Q: The target is the LpdD-like chaperone-like domain-containing protein from Lactobacillus.

Target sequence: MKKTLTVAKSFQLKADCLLNNQDLLVNLTGGNIPHIGGVVTFDQKTKEETVVKFASHDGRLHKDIFLAQRLAEKIEKKLPGNLVINAGVHIDGISKEQIDDSFVMTDEIAKKILVWVQEETANFKDPTYTTHLKRDVSGKLI

Starting minibinder: SEARRLVEEALRARDDEELEAILERFGELDPEDLEFIVEMLIHMPREDRERLRPVLAFVFYLLSQ

Predicted structure:
């Protein structure tokens, strides 16, 4: 399932979401030049969060990491599956207001993501396969 | 280091007014110290990072100039 979510204040923040069964990928972008800047993963089974950095000469990728971390931390424990977030937000001459808004808009995107994922997984329950395996007369799992 | 001490002092701030008073001192740091603070902010606990959101925003602003 795919969804595009947007929030706007002093600029527009966009989340392109892909739900692979229960696992969620989010591409969080905004401004002039969307890119891959900061990647955060969350393993729903182990509860392990991982941050991946990409090189930057001007510090802009540092904000991407913080936005990815913020989004992950707002949603990861409320999701049914694994999470991968890329953040790539680039605004030439970014203002203090735009920086503050990026955090506020990320929180609003988090709320929209949780609503959408809940809607898509509302009828989901534990897999229908049994917790113990049964074999037929040929030894094959049934 | 001065960067580490500033972050630790910011974490001890009791309210936004105390935190705002500390922010000016971050503006006096060189880019290498600001990069060190970024590494600290990435790896600190979520609760601390949320308390330091004004520091995050200000350091990012400084590095974006």
């Amino acid at each position: 399932m795919k969804k595009t979510l947007t929030v706007a204040k002093s600029f527009q923040l966009k989340a392109d979401c892909l739900l692979n069964n229960q696992d969620l990928l989010v591409n969080l972008t905004g401004g002039n030049i969307p890119h891959i800047g900061g990647v955060v993963t969350f393993d729903q089974k182990t509860k392990e969060e991982t941050v991946v950095k990409f090189a930057s000469h001007d510090g802009r990728l540092h904000k991407d990491i913080f936005l990815a971390q913020r989004l992950a931390e707002k949603i990861e424990k409320k999701l049914p599956g694994n999470l991968v977030i890329n953040a790539g937000v680039h605004i030439d001459g970014i203002s203090k207001e735009q920086i503050d808004d990026s955090f506020v808009m990320t929180d609003e995107i988090a709320k929209k993501i949780l609503v959408w994922v809940q809607e898509e997984t509302a009828n989901f329950k534990d897999p229908t396969y049994t917790t113990h395996l049964k074999r037929d007369v040929s030894g094959k799992l049934i | 280091s001065e960067a580490r001490r500033l972050v630790e002092e910011a974490l001890r701030a009791r309210d936004d007014e105390e935190l705002e008073a500390i922010l000016e001192r971050f503006g006096e740091l060189d880019p290498e110290d600001l990069e060190f603070i970024v590494e600290m902010l990435i790896h600190m606990p979520r609760e601390d990072r949320e308390r330091l959101r004004p520091v995050l925003a200000f350091v990012f602003y400084l590095l974006s100039q």

A: Every structure and binding outcome discussed here is computed, not measured.

Q: In the binder's fourth helix, R49 forms a salt bridge with target E73. What does R49Y do?

A: It is predicted to weaken binding greatly, and no reliable bound arrangement emerges. Tyrosine has no positive charge, so losing that bridge is a likely cause.

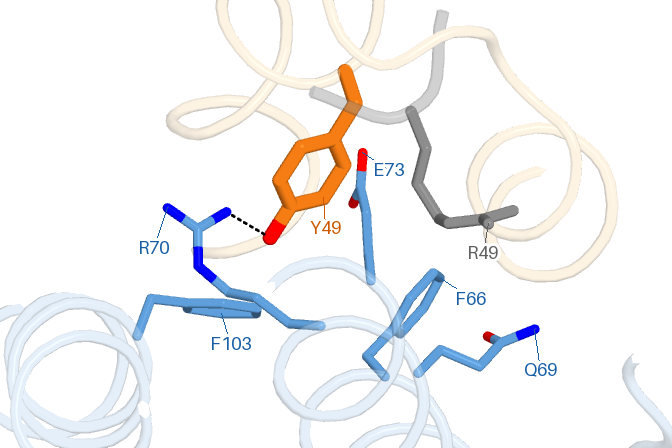
R49Y near target F66, Q69 and E73, with the old side chain gray, the new one orange and target residues blue. Here and below, any dashes link polar atoms that lie close in one sampled model; the text follows the consensus of the predictions, so the two can differ.

Q: Binder F60, in the same helix, rests against target R60, K63 and I99. What about F60R?

A: This swap is predicted to weaken binding, and the binder's placement becomes uncertain. Arginine probably suits neither the greasy isoleucine nor the two positive neighbors.

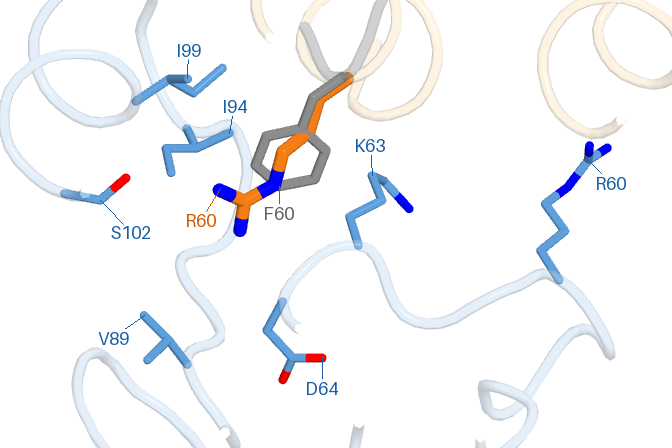
F60R near target R60, K63 and I99.

Q: Binder I42, in helix three, touches target V51, I65 and F66, and its backbone hydrogen-bonds to Q69. Binder R46, in helix four, contacts target E73 and lies near K74. What if I42A and R46A come together?

A: Predicted binding is about the same, so the starting design remains the current lead. The alanines still touch target F66 and E73, respectively, and binder E35 gains a salt bridge to target R60. Gains may offset losses.

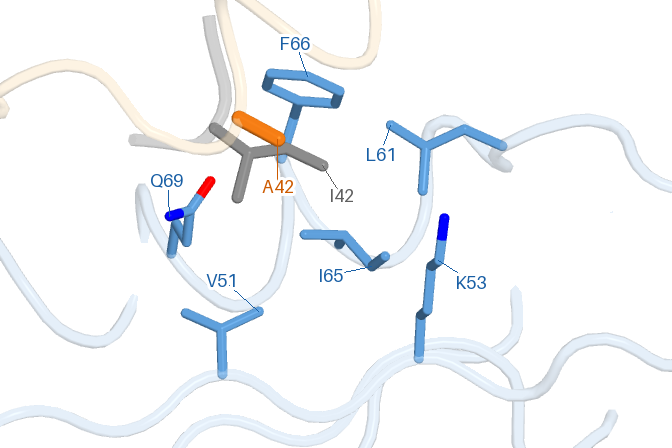
I42A near target V51, I65 and F66.

Q: Binder E50, in helix four, pairs with target R70. And E50Q?

A: Little change in binding is predicted. Glutamine only grazes target E73, but binder R46 finds salt bridges to target E49 and E76, perhaps compensating.

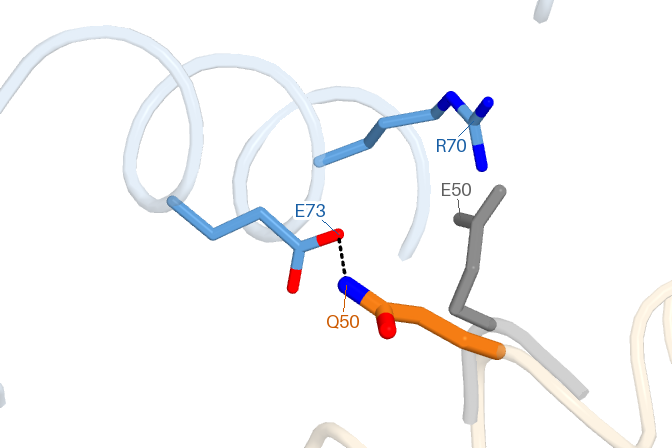
E50Q near target R70 and E73.

Q: Binder V38, in helix three, lies against target H62 and F66, while R46 again meets target E73. How do V38L and R46S fare?

A: The pair is predicted to strengthen binding and becomes the current lead. Leucine contacts target F66, serine hardly reaches E73, and binder L56 and F60 both gain target F103. Better hydrophobic packing or removing a positive charge near target K74 could explain it, but neither swap is isolated.

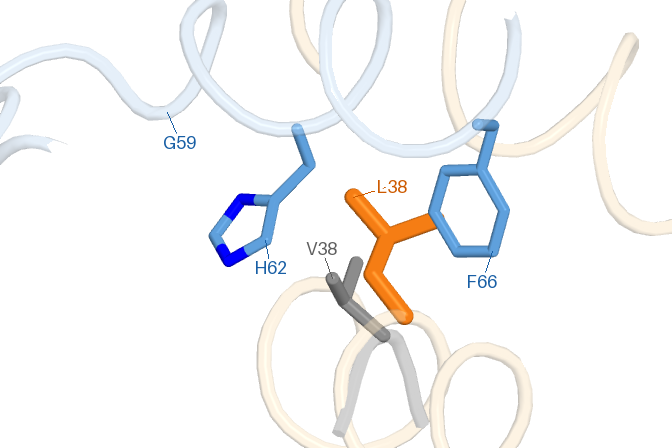
V38L near target H62 and F66.

Q: Binder A57, in helix four, only brushes target I99, D100 and F103. What does A57V do?

A: It leaves predicted binding essentially unchanged and is not kept. Valine nestles against target K96, I99 and F103, so extra contact need not bring a gain.

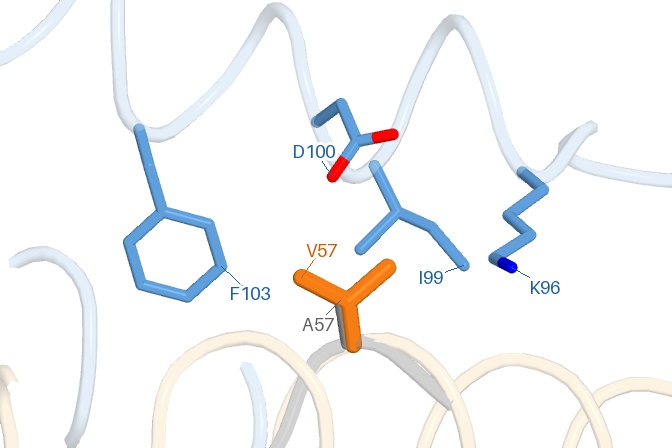
A57V near target K96, I99 and F103.

Q: Binder E39, in helix three, makes a salt bridge with target K53. What about E39I?

A: That is predicted to weaken binding sharply. Isoleucine scarcely meets target K53 or L61, and binder Y61 loses target I99. The lysine on this target strand seems to need an acidic partner.

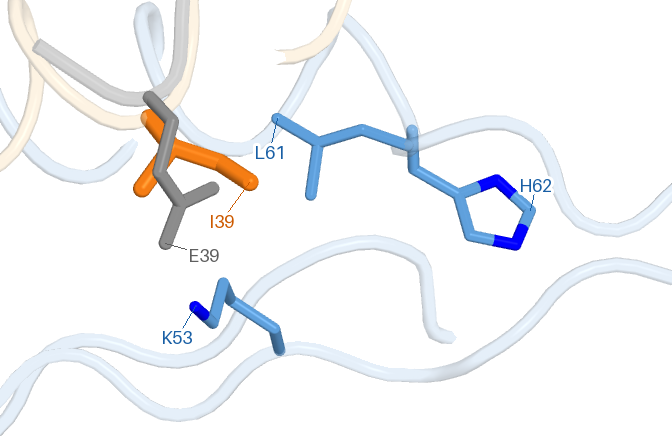
E39I near target K53, L61 and H62.

Q: In the current lead, binder R49 hydrogen-bonds to target Q69 and bridges to E73, while binder E50 pairs with target R70. What happens with R49K and E50H?

A: Together they are predicted to weaken binding greatly, leaving no dependable docked structure. Lysine keeps the charge but lacks arginine's broad hydrogen-bonding head, and histidine gives up the negative charge. Either could contribute.

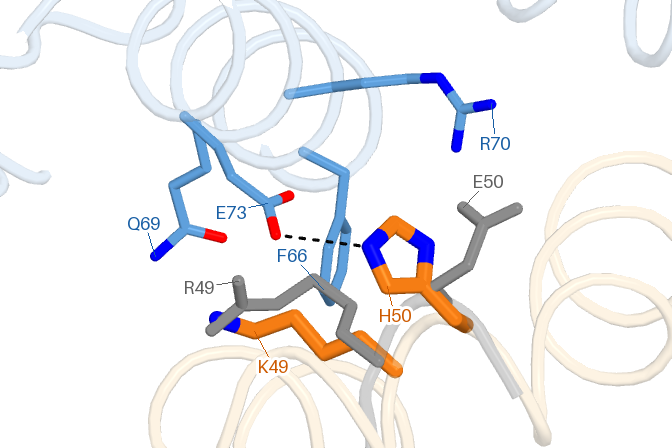
R49K and E50H near target Q69, R70 and E73.

Q: Binder L56, in helix four, touches target F66 and F103, and S64, in the tail, skims target I94. How about L56I with S64G?

A: This variant is predicted to strengthen binding and takes over as the current lead. Isoleucine keeps both aromatic partners, while glycine lightly touches target R60. New hydrogen bonds join binder E35 to target L61's backbone, and binder L63's backbone to target R60. A more flexible tail may help, though the swaps share the credit.

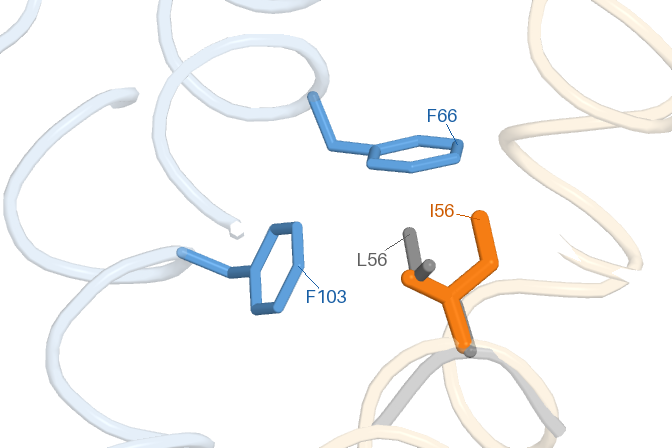
L56I near target F66 and F103.

Q: Binder I42 now sits against target L61, I65 and F66. What does I42E do?

A: The swap is predicted to weaken binding. Glutamate gains a salt bridge to target K53 and a hydrogen bond to H62, but binder E35 loses target R60 and L61. Placing a charge against hydrophobic I65 and F66 may cost more than the new bonds repay.

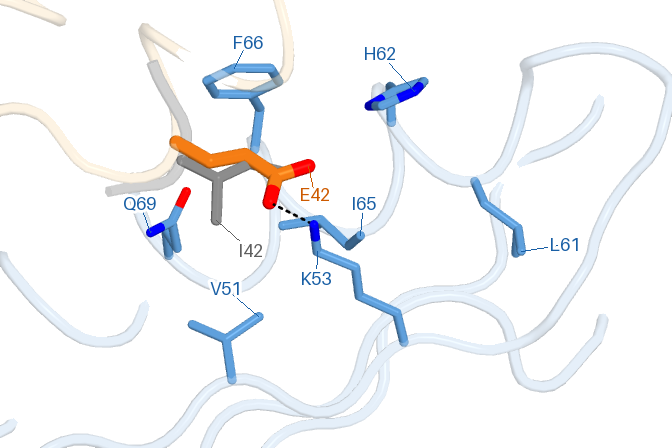
I42E near target K53, H62, I65 and F66.

Q: Binder E35, in helix three, contacts target R60 and the backbone of L61. Binder Y61, in helix four, leans on target K96. And E35L with Y61W?

A: These are predicted to weaken binding. Tryptophan adds target I99, but leucine makes only glancing contacts, and binder L63 loses its bond to target R60. Lost hydrogen bonds may be responsible, though the swaps cannot be separated.

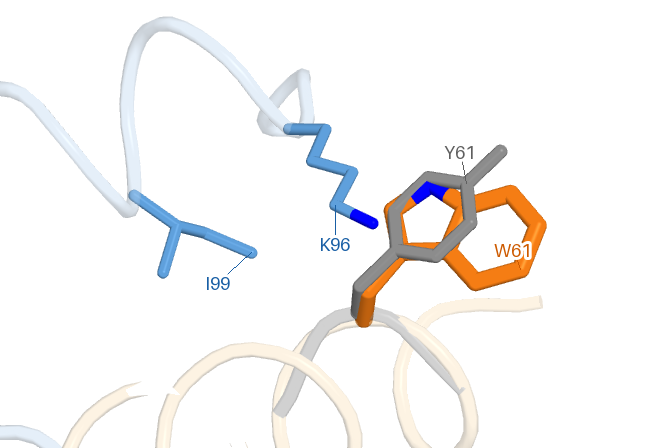
Y61W near target K96 and I99.

Q: Binder L38 touches target F66, and binder R49 spans target F66, Q69 and E73. What about L38T with R49S?

A: The variant is predicted to weaken binding severely. Threonine hydrogen-bonds to target H62, while serine hardly touches F66 and loses E73. Both swaps pull back from F66, and R49Y suggests that losing arginine could alone be enough.

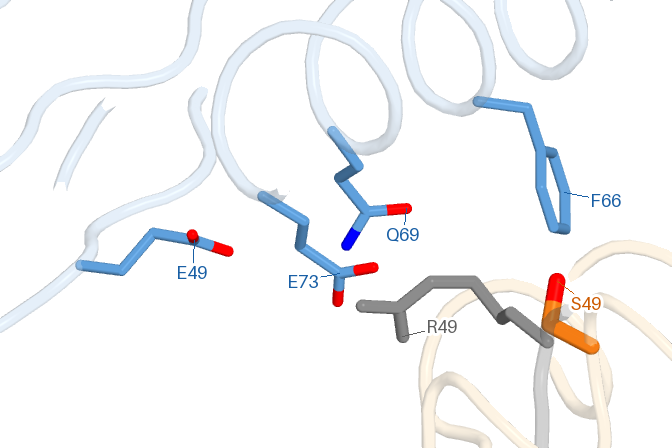
R49S near target F66, Q69 and E73.

Q: Binder F60 now contacts target H62, K63, F66 and I99. What does F60L do?

A: It is predicted to strengthen binding, giving a new current lead. Leucine trades target F66 for F103 and keeps the rest. Binder Y61 regains target I99, and binder Q65 bonds to target G59's backbone, although binder E35 loses its contacts. A smaller hydrophobic side chain may let the helix settle better.

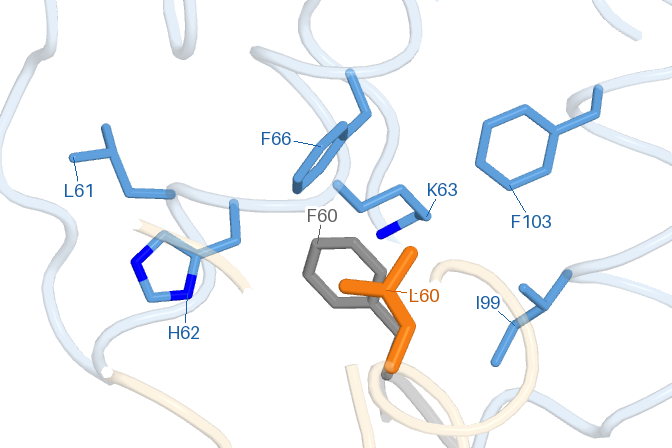
F60L near target H62, K63, I99 and F103.

Q: Binder S46 rests against target E73, and binder R49 reaches target F66, Q69 and E73. How do S46A and R49G fare?

A: They are predicted to weaken binding greatly. Alanine keeps its contact with E73, while glycine holds none consistently. The missing arginine is the likelier cause, and glycine may also loosen the helix.

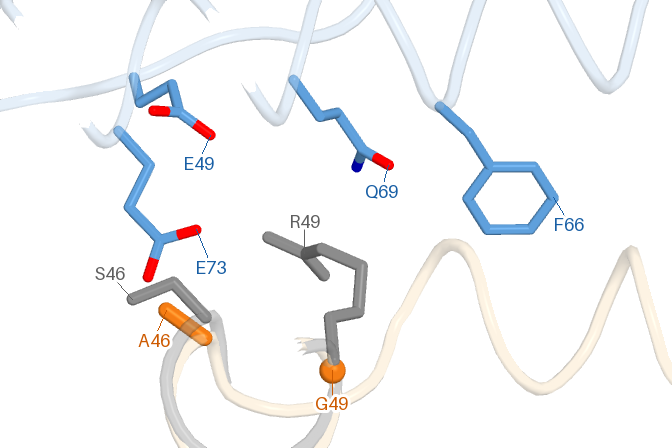
R49G and S46A near target F66, Q69 and E73.

Q: Binder L60 lies among target H62, K63, I99 and F103. And L60I?

A: Predicted binding holds roughly steady, and leucine stays. Isoleucine retains only target K63 and I99, suggesting that a similarly sized hydrophobic residue suffices.

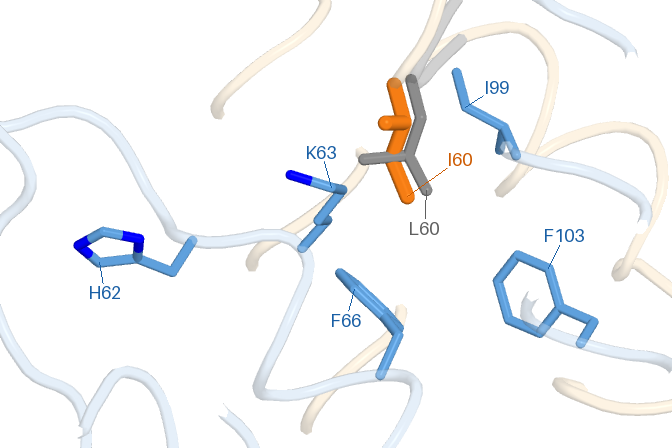
L60I near target K63, I99 and F103.

Q: What about R49N alone, at the binder residue touching target F66, Q69 and E73?

A: It is predicted to weaken binding drastically. Asparagine keeps only F66, and is probably too short, as well as uncharged, to replace the link to E73.

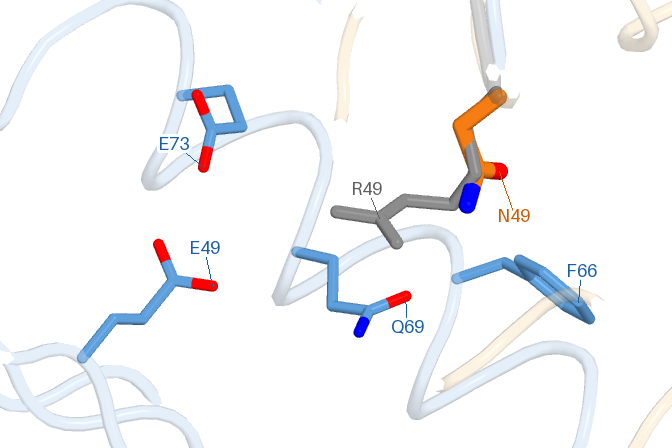
R49N near target F66, Q69 and E73.

Q: Binder I42 touches target I65 and F66, and binder E50 now bridges to target R70 and K74. What do I42F and E50G do?

A: The combination is predicted to weaken binding greatly. Phenylalanine adds packing with target V51 and Q69, while glycine loses both bridges. Since E50Q was tolerated earlier, charge may not be the whole story: crowding by the ring or a looser helix could matter.

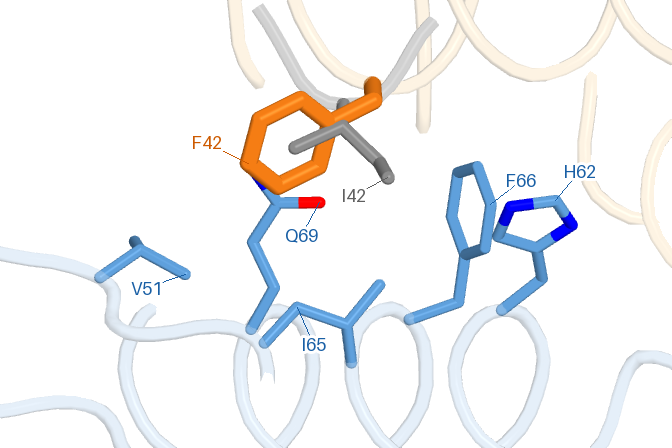
I42F near target V51, I65, F66 and Q69.

Q: Which design is best overall?

A: The one carrying V38L, R46S, L56I, F60L and S64G. It is predicted to bind far more strongly than the starting design, with a confidently modelled interface.

Final sequence: SEARRLVEEALRARDDEELEAILERFGELDPEDLEFILEMLIHMPSEDRERLRPVIAFVLYLLGQ

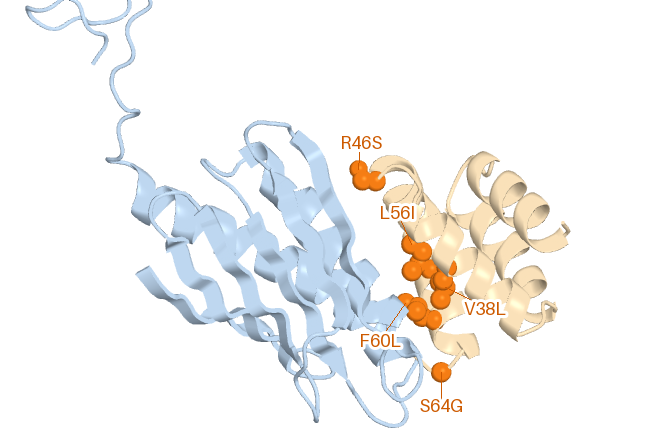
The final complex, with the target pale blue, the binder pale orange and the changed side chains as orange spheres.

Q: What does this target want from a binder?

A: The predictions favor a hydrophobic core flanked by matched charges. Binder L38, L41, I42 and I56 surround target F66, while binder position 60 does best with leucine or isoleucine against target K63 and I99. Binder F58 and Y61 cover target K96.

Among the charges, the predictions most clearly favor arginine at binder 49, facing target E73, and glutamate at binder 39, facing target K53. Binder E50 pairs with target R70 and K74, though glutamine was tolerated there, and position 46 can be small. The predictions argue against replacing binder R49 or E39, putting glutamate at 42 or arginine at 60, and adding bulk merely to gain contacts.